# Varying an antibody Fv against an Anaerococcus protein

The starting design was an antibody Fv modelled against a putative Se/S carrier protein-like domain-containing protein from Anaerococcus.

Target sequence: MLGEDFVLFSFEKFEDPAAALDKLKNFDKARLIPLPPEIDAGCGYALRIREKDLTKALAILEESDYDGIFLMERDKNGRRVISSYVF

Starting design: VH: QVQLVQSGAEVKKPGSSVKVSCKASGGSLDDYVISWVRQAPGQGLEYLGWIIPEIGKTKYNEKFKGRVTITADKSTSTAYMELSSLRSEDTAVYYCARHPLYLYLGPGYFDYWGQGTMVTVSS VL: DVVMTQSPLSLPVTLGQPASISCRSSQSPKNPGLRQQLYWFQQRPGQSPRRLIYKVSNRDSGVPDRFSGSGSGTDFTLKISRVEAEDVGVYYCMQLLKQRYTFGQGTKLEIK

This is the structural model for those sequences.
């Protein structure tokens, strides 16, 4: 289970996800994904990173680089669960 | 077993500053967020801000922005909260509390609280 | 800003009787699929707060099963099925929304 959970950054503007991903270009499994429907945000894309990389990502990203932070995990049945993340 | 141990009570004059410490024992701060909450006598809990000690990133309640500074010293596993320009309304018990940075470390927020530090602001 | 409103603010209860504390948020999550971050804390006289309930309805370790949390949207409830003398104290709800912690004003539970 460790290392397979993901953190999602949401955005207000369409251009912001690509700029944020560029700052994290060396992060393993970092990529843009369609915004999960559980999340309400201005932009239809989210930046996904591995949860274990969150501290490193927050050392690079500034609060102006994104809108919100969410945890994406799988329950025991493999179903996606999205929750708000605090920082 | 993790414990959060805070510095002792302080009596301060208006206009001065106070710095409260919060030391984690039985564990590292690297995987946690440390938050500060206060409670004025006979009143409820009020959030001040938080720090991610591993990277030094902070966020403050806008009500206190400009007067509160939160820092951490990783080598001593200690977080600090400094409140400046003290007023009589700042008389309160100040708590530190933690939550895990990652889900697998625990089920949510404020799983451990410090014992509290009474700060009295009086002429 | 999010405001958390508790009722009642004072709750005198006879030993062995049920108690119910309401917590209402001024803001609702826009999508019901998002897991809600609603917490309950107990503060016994002279002590630090202690977490009772996390994420709306999950009891913390060591919390008696007479405590239960429920709710959704803007309306949440903490219930104590049979109040005991040790339950005296102040109960707070807290919501996390948009990276902010917001506490209710507290409910003081007393034995009458």
């Amino acid at each position: 289970m460790l290392g397979e959970d993901f953190v999602l950054f949401s955005f207000e503007k369409f251009e912001d996800p690509a700029a944020a991903l560029d700052k994290l270009k060396n992060f393993d499994k970092a990529r843009l994904i369609p915004l999960p429907p559980e999340i309400d945000a201005g932009c239809g894309y989210a930046l996904r990173i591995r949860e274990k990389d969150l501290t490193k990502a927050l050392a690079i990203l500034e609060e102006s680089d994104y809108d919100g932070i969410f945890l994406m995990e799988r329950d025991k049945n493999g179903r996606r669960v999205i929750s708000s993340y605090v920082f | 077993q993790v414990q959060l141990v805070q510095s002792g009570a302080e009596v301060k004059k208006p206009g001065s500053s106070v710095k409260v410490s919060c030391k984690a024992s039985g564990g590292s701060l690297d995987d946690y967020v440390i938050s500060w909450v206060r409670q004025a006598p006979g009143q409820g809990l009020e959030y001040l801000g938080w720090i991610i000690p591993e990277i030094g990133k902070t966020k403050y309640n806008e009500k206190f922005k400009g007067r509160v500074t939160i820092t951490a010293d990783k080598s001593t596993s200690t977080a600090y909260m400094e409140l400046s320009s003290l007023r009589s309304e700042d008389t309160a018990v100040y708590y530190c509390a933690r939550h895990p940075l990652y889900l697998y470390l625990g089920p949510g927020y404020f799983d451990y609280w410090g014992q509290g530090t009474m700060v009295t602001v009086s002429s | 800003d999010v405001v958390m409103t508790q009722s009642p603010l004072s709750l005198p209860v006879t030993l062995g009787q049920p108690a119910s504390i309401s917590c209402r948020s001024s803001q609702s999550p826009k999508n019901p699929g998002l897991r809600q971050q609603l917490y309950w804390f107990q503060q016994r006289p002279g002590q630090s707060p202690r977490r009772l309930i996390y994420k709306v309805s999950n009891r913390d370790s060591g919390v008696p099963d007479r405590f239960s949390g429920s709710g959704s949207g803007t309306d949440f409830t903490l219930k104590i099925s049979r109040v005991e003398a040790e339950d005296v104290g102040v109960y707070y709800c807290m919501q996390l929304l948009k990276q902010r912690y917001t506490f209710g004003q507290g409910t003081k539970l007393e034995i009458k």

Binder residues are marked VH or VL and numbered sequentially along each chain. VH V33, W50, I52 and L101 surrounded the target's terminal F87, while VH Y109, VL L96 and VL Y101 met the neighbouring V86. CDR-H2 and CDR-H3 lay along the target helix around T55, and CDR-L1 reached target E38, D40 and the I82–S84 strand.

All structures and binding effects here were computed, not measured, and may be mistaken.

## 1. VH K59Y and VL L96I

Predicted affinity for the VH K59Y, VL L96I variant stayed about the same. Isoleucine covered target V86 as its isomer leucine had, and tyrosine, like lysine, only grazed target E63. The starting design remained the parent sequence, the best so far and the base for further mutations.

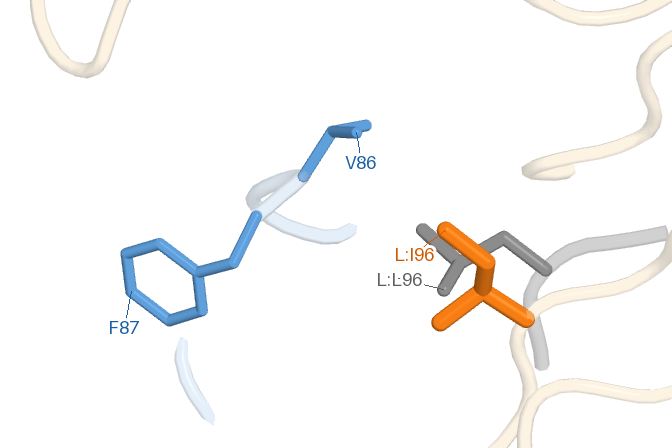
VL L96I beside target V86 and F87, with the old side chain gray, the new one orange and target residues blue. These views use one predicted model apiece and draw its polar contacts as dashes; a bond that most other predictions lack is treated as absent in the text.

## 2. VH W50M and K57N

The modelled affinity of the VH W50M, K57N variant came out roughly even with the parent sequence. Methionine maintained the nonpolar contact with target F87. Asparagine still hydrogen-bonded to the backbone of target L58, though it lacked lysine's bond to L61. Neither mutation was kept.

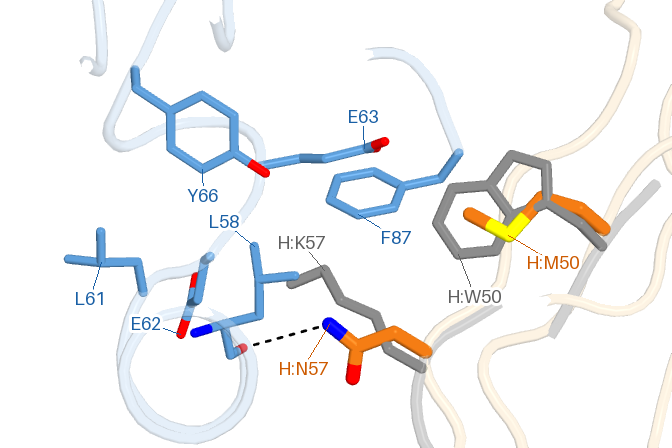
VH K57N and W50M with target L58, L61 and F87.

## 3. VH E54Q and VL N31I

With VH E54Q and VL N31I, the binder was expected to bind about as tightly. Glutamine rested against target T55 as glutamate had. Isoleucine exchanged a hydrogen bond to the target P37 backbone for contact along P37–D40, possibly an even trade. The parent sequence stood.

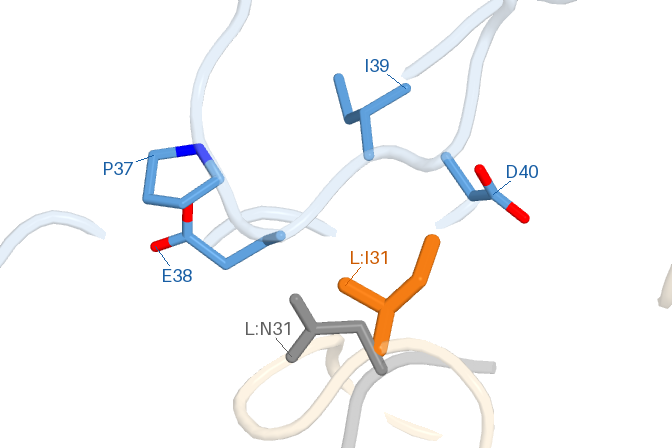
VL N31I beside target P37, E38, I39 and D40.

## 4. VH L103I and VL R35S

Predicted affinity hardly moved with VH L103I and VL R35S. Both positions kept their backbone hydrogen bonds, to target E51 and I82 respectively. Serine gave up arginine's salt bridge to target E73, which the isoleucine now touched, suggesting that the bridge was dispensable. Neither mutation was adopted.

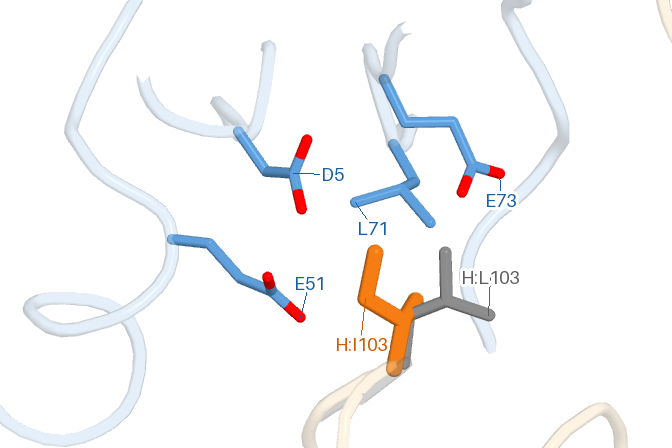
VH L103I with target E51, L71 and E73.

## 5. VH L101D and VL L96K

The VH L101D, VL L96K variant fell behind the parent sequence in computed affinity. VH L101 had nestled against target L54, T55 and F87, and VL L96 against target V86. The variant could not be placed reliably, so its contacts were unknown, but burying charges on these largely nonpolar surfaces would probably be costly. Both leucines stayed.

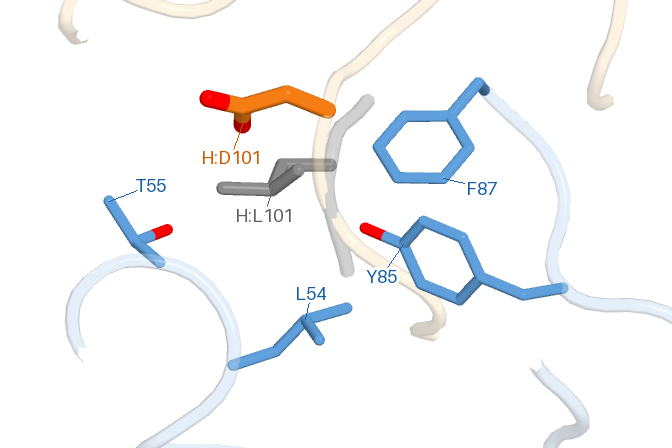
VH L101D with target L54, T55, Y85 and F87.

## 6. VH Y109A and VL R35I

With VH Y109A and VL R35I, the binder was expected to bind far more tightly. Alanine surrendered tyrosine's hydrogen bond and most of its contact with target V86, which VH H99 now met. Isoleucine lost the salt bridge to target E73, kept the backbone bond to I82 and added contact with V81.

A branched hydrophobic residue may have suited this strand, and removing tyrosine may have eased crowding, but neither mutation was tested alone. This variant became the parent sequence.

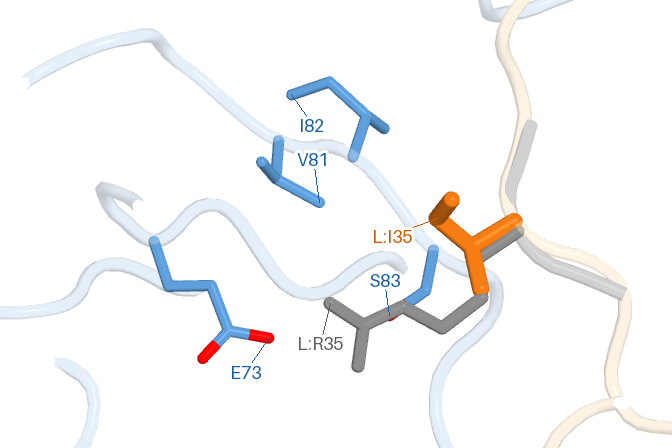
VL R35I with target E73, V81, I82 and S83.

## 7. VL L34I and Q99E

Predicted affinity for the VL L34I, Q99E variant dropped sharply. Isoleucine retained leucine's contacts with target F70, I82 and S83 but lost E38. Glutamine had leaned on target F87, whereas glutamate sat near target E63, where like charges plausibly repelled. The pair was discarded.

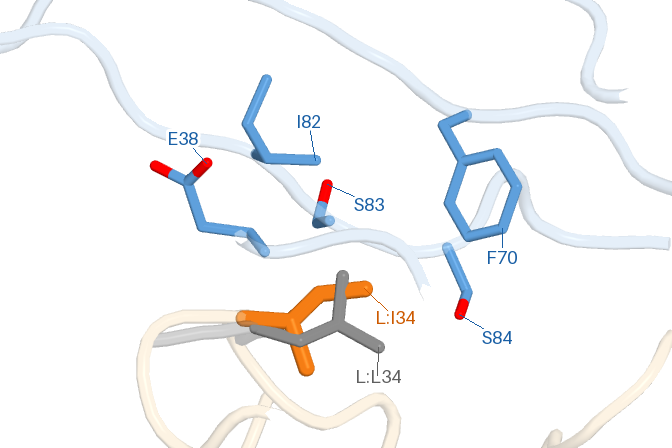
VL L34I with target E38, F70, I82 and S83.

## 8. VH P100D and L103S

The modelled affinity of the VH P100D, L103S variant came out ahead of the parent sequence. Serine gave up leucine's contacts with target L71 and E73, but its hydroxyl bonded to target E51 alongside the existing backbone bond. Proline had only brushed target V86, and aspartate found no lasting partner.

A small donor beside an acidic residue may have outweighed the losses, which included the VH H99 contact with target V86. Both mutations entered the parent sequence.

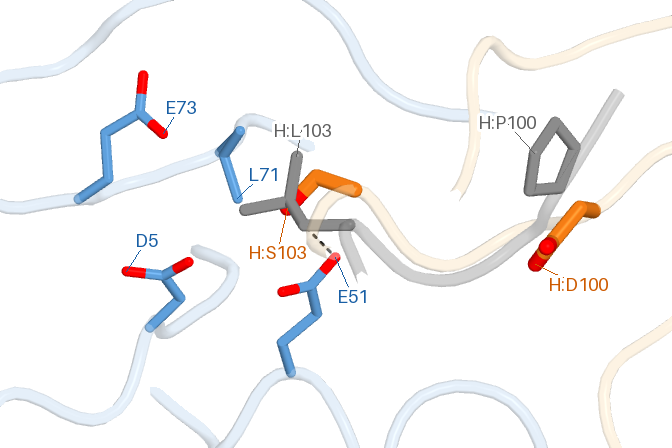
VH L103S and P100D with target E51, L71 and E73.

## 9. VH W50M and I52L

With VH W50M and I52L, binding was expected to be about as tight. Both new side chains met target F87, leucine more fully than isoleucine had. VH K57 exchanged its bonds to the target backbone for a salt bridge with E63. Methionine again seemed an adequate substitute for tryptophan, but the parent sequence was unchanged.

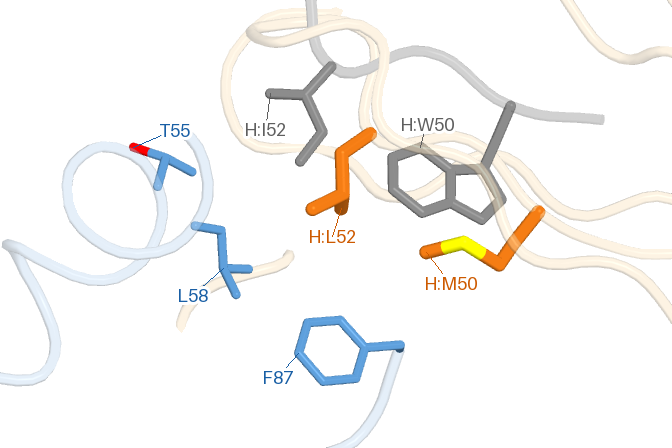
VH I52L and W50M with target T55, L58 and F87.

## 10. VH Y102P and VL N31Y

Predicted affinity for the VH Y102P, VL N31Y variant fell steeply. VH Y102 had lain across target E51, K52 and L54; proline scarcely reached E51, and the adjacent VH S103 lost its bonds there. Proline's rigid ring may have distorted the loop. The new VL tyrosine touched target I39, F70 and Y85 but lacked asparagine's hydrogen bonds to Y85. Neither was retained.

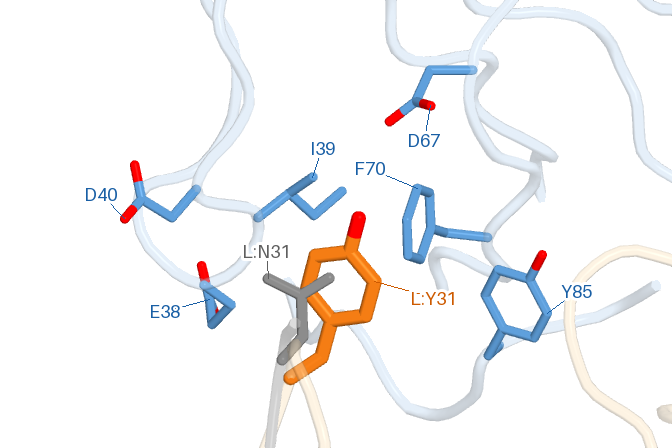
VL N31Y with target I39, F70 and Y85.

## 11. VH I55W and S103N

The VH I55W, S103N variant trailed the parent sequence by a wide margin in computed affinity. Isoleucine had fitted against target T55, L58 and A59, and serine had bonded to target E51. No dependable binding arrangement emerged, so crowding of the helix by the larger replacements was only a conjecture. The variant was dropped.

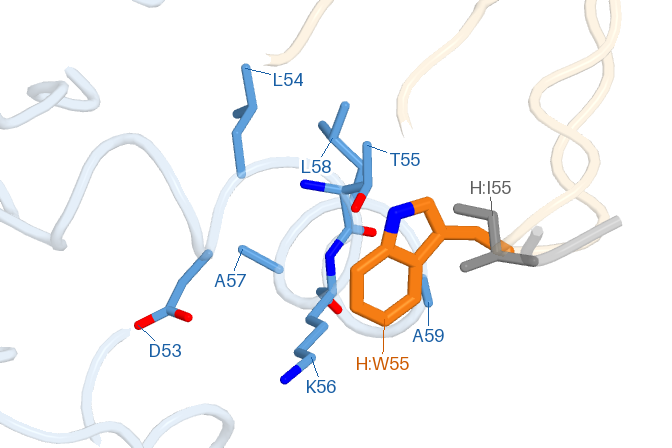
VH I55W near target T55, L58 and A59, with the variant laid onto the earlier design's pose.

## 12. VH K59I and L101F

With VH K59I and L101F, the binder was expected to bind much less tightly. Isoleucine removed the salt bridge that VH K59 by now formed with target E63. Phenylalanine kept target F87 and added L54, T55 and L58, yet VL K30 lost its bridges to target E12 and D67. The added contact apparently failed to offset lost charge pairing or a strained fit. The parent sequence stood.

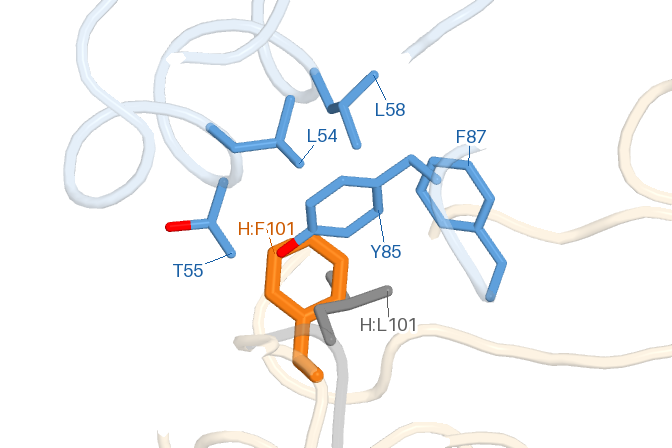
VH L101F with target L54, T55, L58 and F87.

## 13. VH K59H and VL P29M

Predicted affinity for the VH K59H, VL P29M variant went down. Histidine, shorter and mostly neutral, lost the bridge to target E63, and methionine lost proline's faint contact with target Y85. The bridge may have mattered: when VH K59 was replaced without penalty in variant 1, it had not yet formed. Neither mutation was kept.

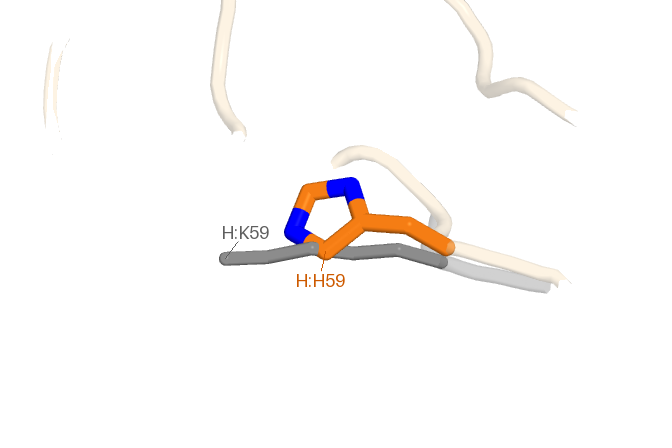
VH K59H, with the old binder laid onto the new pose and no target residue close enough to draw.

## 14. VH W50L and Y102I

The modelled affinity of the VH W50L, Y102I variant came out far behind the parent sequence. Leucine still met target F87, but isoleucine only skimmed the helix and lacked tyrosine's bond to the target K52 backbone. The binder also shifted. Together with variant 10, this suggested a role for tyrosine's broad ring and hydroxyl, although neither variant isolated it. The pair was rejected.

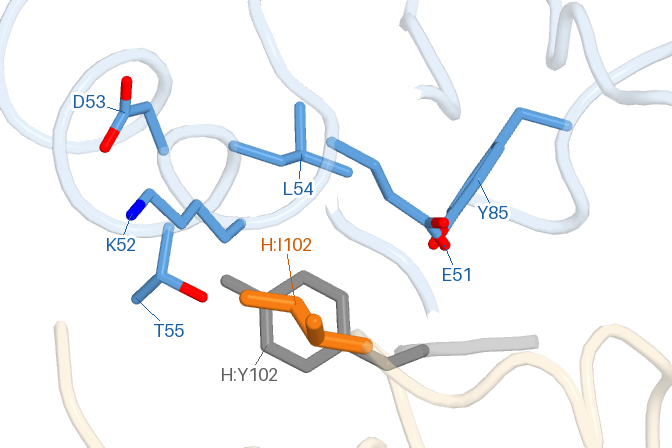
VH Y102I with target E51, K52, L54 and T55.

## 15. VH S103A and Y104W

With VH S103A and Y104W, binding was expected to be much weaker. Alanine, lacking a hydroxyl, lost serine's hold on target E51, including the backbone bond. Tryptophan reached target E51, L71 and V86, where tyrosine had made no stable contact. Its bulk apparently could not replace the hydrogen bonds and may have helped displace them. The parent sequence was retained.

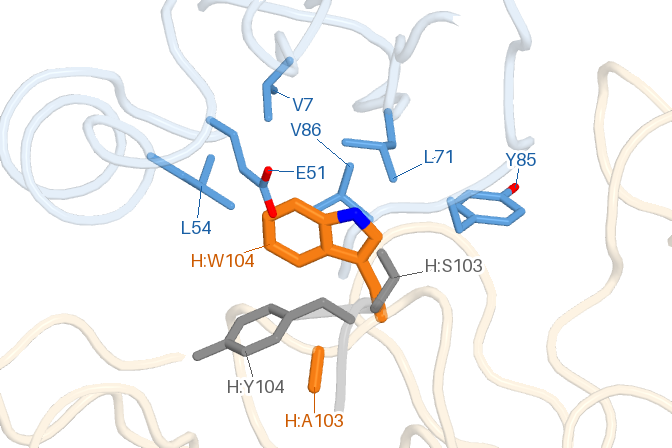
VH Y104W and S103A near target E51, L71 and V86, with the old binder laid onto the new pose.

## 16. VL P29T and K30Q

Predicted affinity for the VL P29T, K30Q variant stayed about level. Neither new residue engaged the target steadily, although lysine had bridged to target E12 and D67. Those bridges may have contributed little, or new contacts, such as VH H99 with target V86, may have compensated. Neither mutation was carried forward.

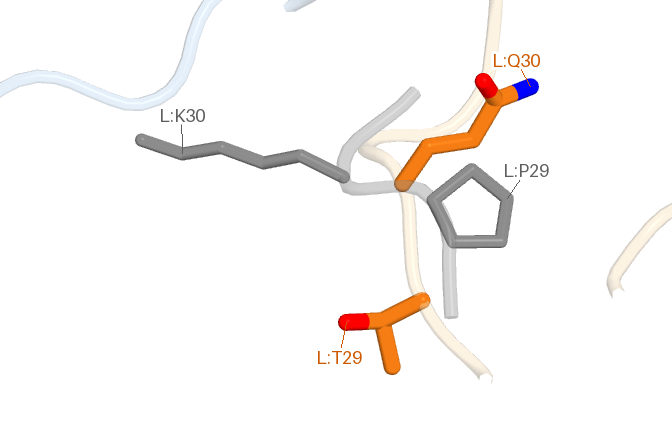
VL K30Q and P29T, with the old binder laid onto the new pose and no target residue close enough to draw.

## The final design and what the target favored

Variant 8 was the best overall, carrying VH P100D, L103S and Y109A with VL R35I. Its predicted binding was far better than the starting design's, and its interface was modelled with confidence.

Final design: VH: QVQLVQSGAEVKKPGSSVKVSCKASGGSLDDYVISWVRQAPGQGLEYLGWIIPEIGKTKYNEKFKGRVTITADKSTSTAYMELSSLRSEDTAVYYCARHDLYSYLGPGAFDYWGQGTMVTVSS VL: DVVMTQSPLSLPVTLGQPASISCRSSQSPKNPGLIQQLYWFQQRPGQSPRRLIYKVSNRDSGVPDRFSGSGSGTDFTLKISRVEAEDVGVYYCMQLLKQRYTFGQGTKLEIK

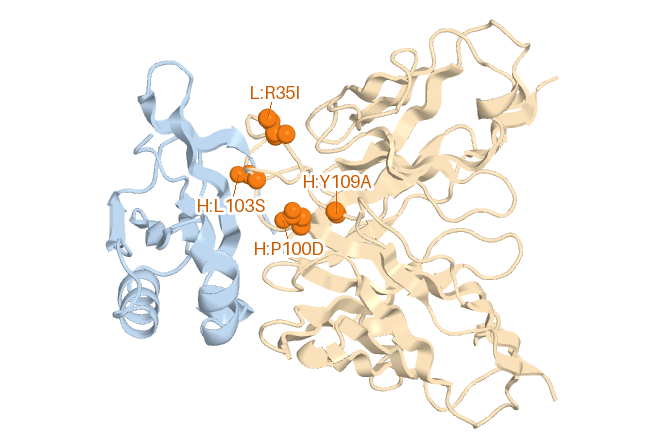
The whole final complex, with the target pale blue, the binder pale orange and side chains that differ from the start as orange spheres.

The predictions favored a largely nonpolar enclosure for target F87, including VH V33, W50 and L101 and VL L96, with methionine tolerated at VH 50. Along the target helix, they favored compact, hydrophobic VH I55, aromatic VH Y102 and a small hydrogen-bond donor at VH 103 facing target E51. They also favored a positive VH K59 once it could reach target E63. In CDR-L1, the preferred design placed hydrophobic VL L34 and I35 against the target strands, with VL N31 and Q37 hydrogen-bonding to target Y85.

The predictions disfavored variants that put charges into the nonpolar enclosure, an acid near target E63 or bulkier rings at VH 55, 101 or 104, and those that replaced VH Y102. Because mutations came in pairs, these preferences remained inferences, but added contact did not rescue variants that lost the hydrogen bonds to target E51 and K52.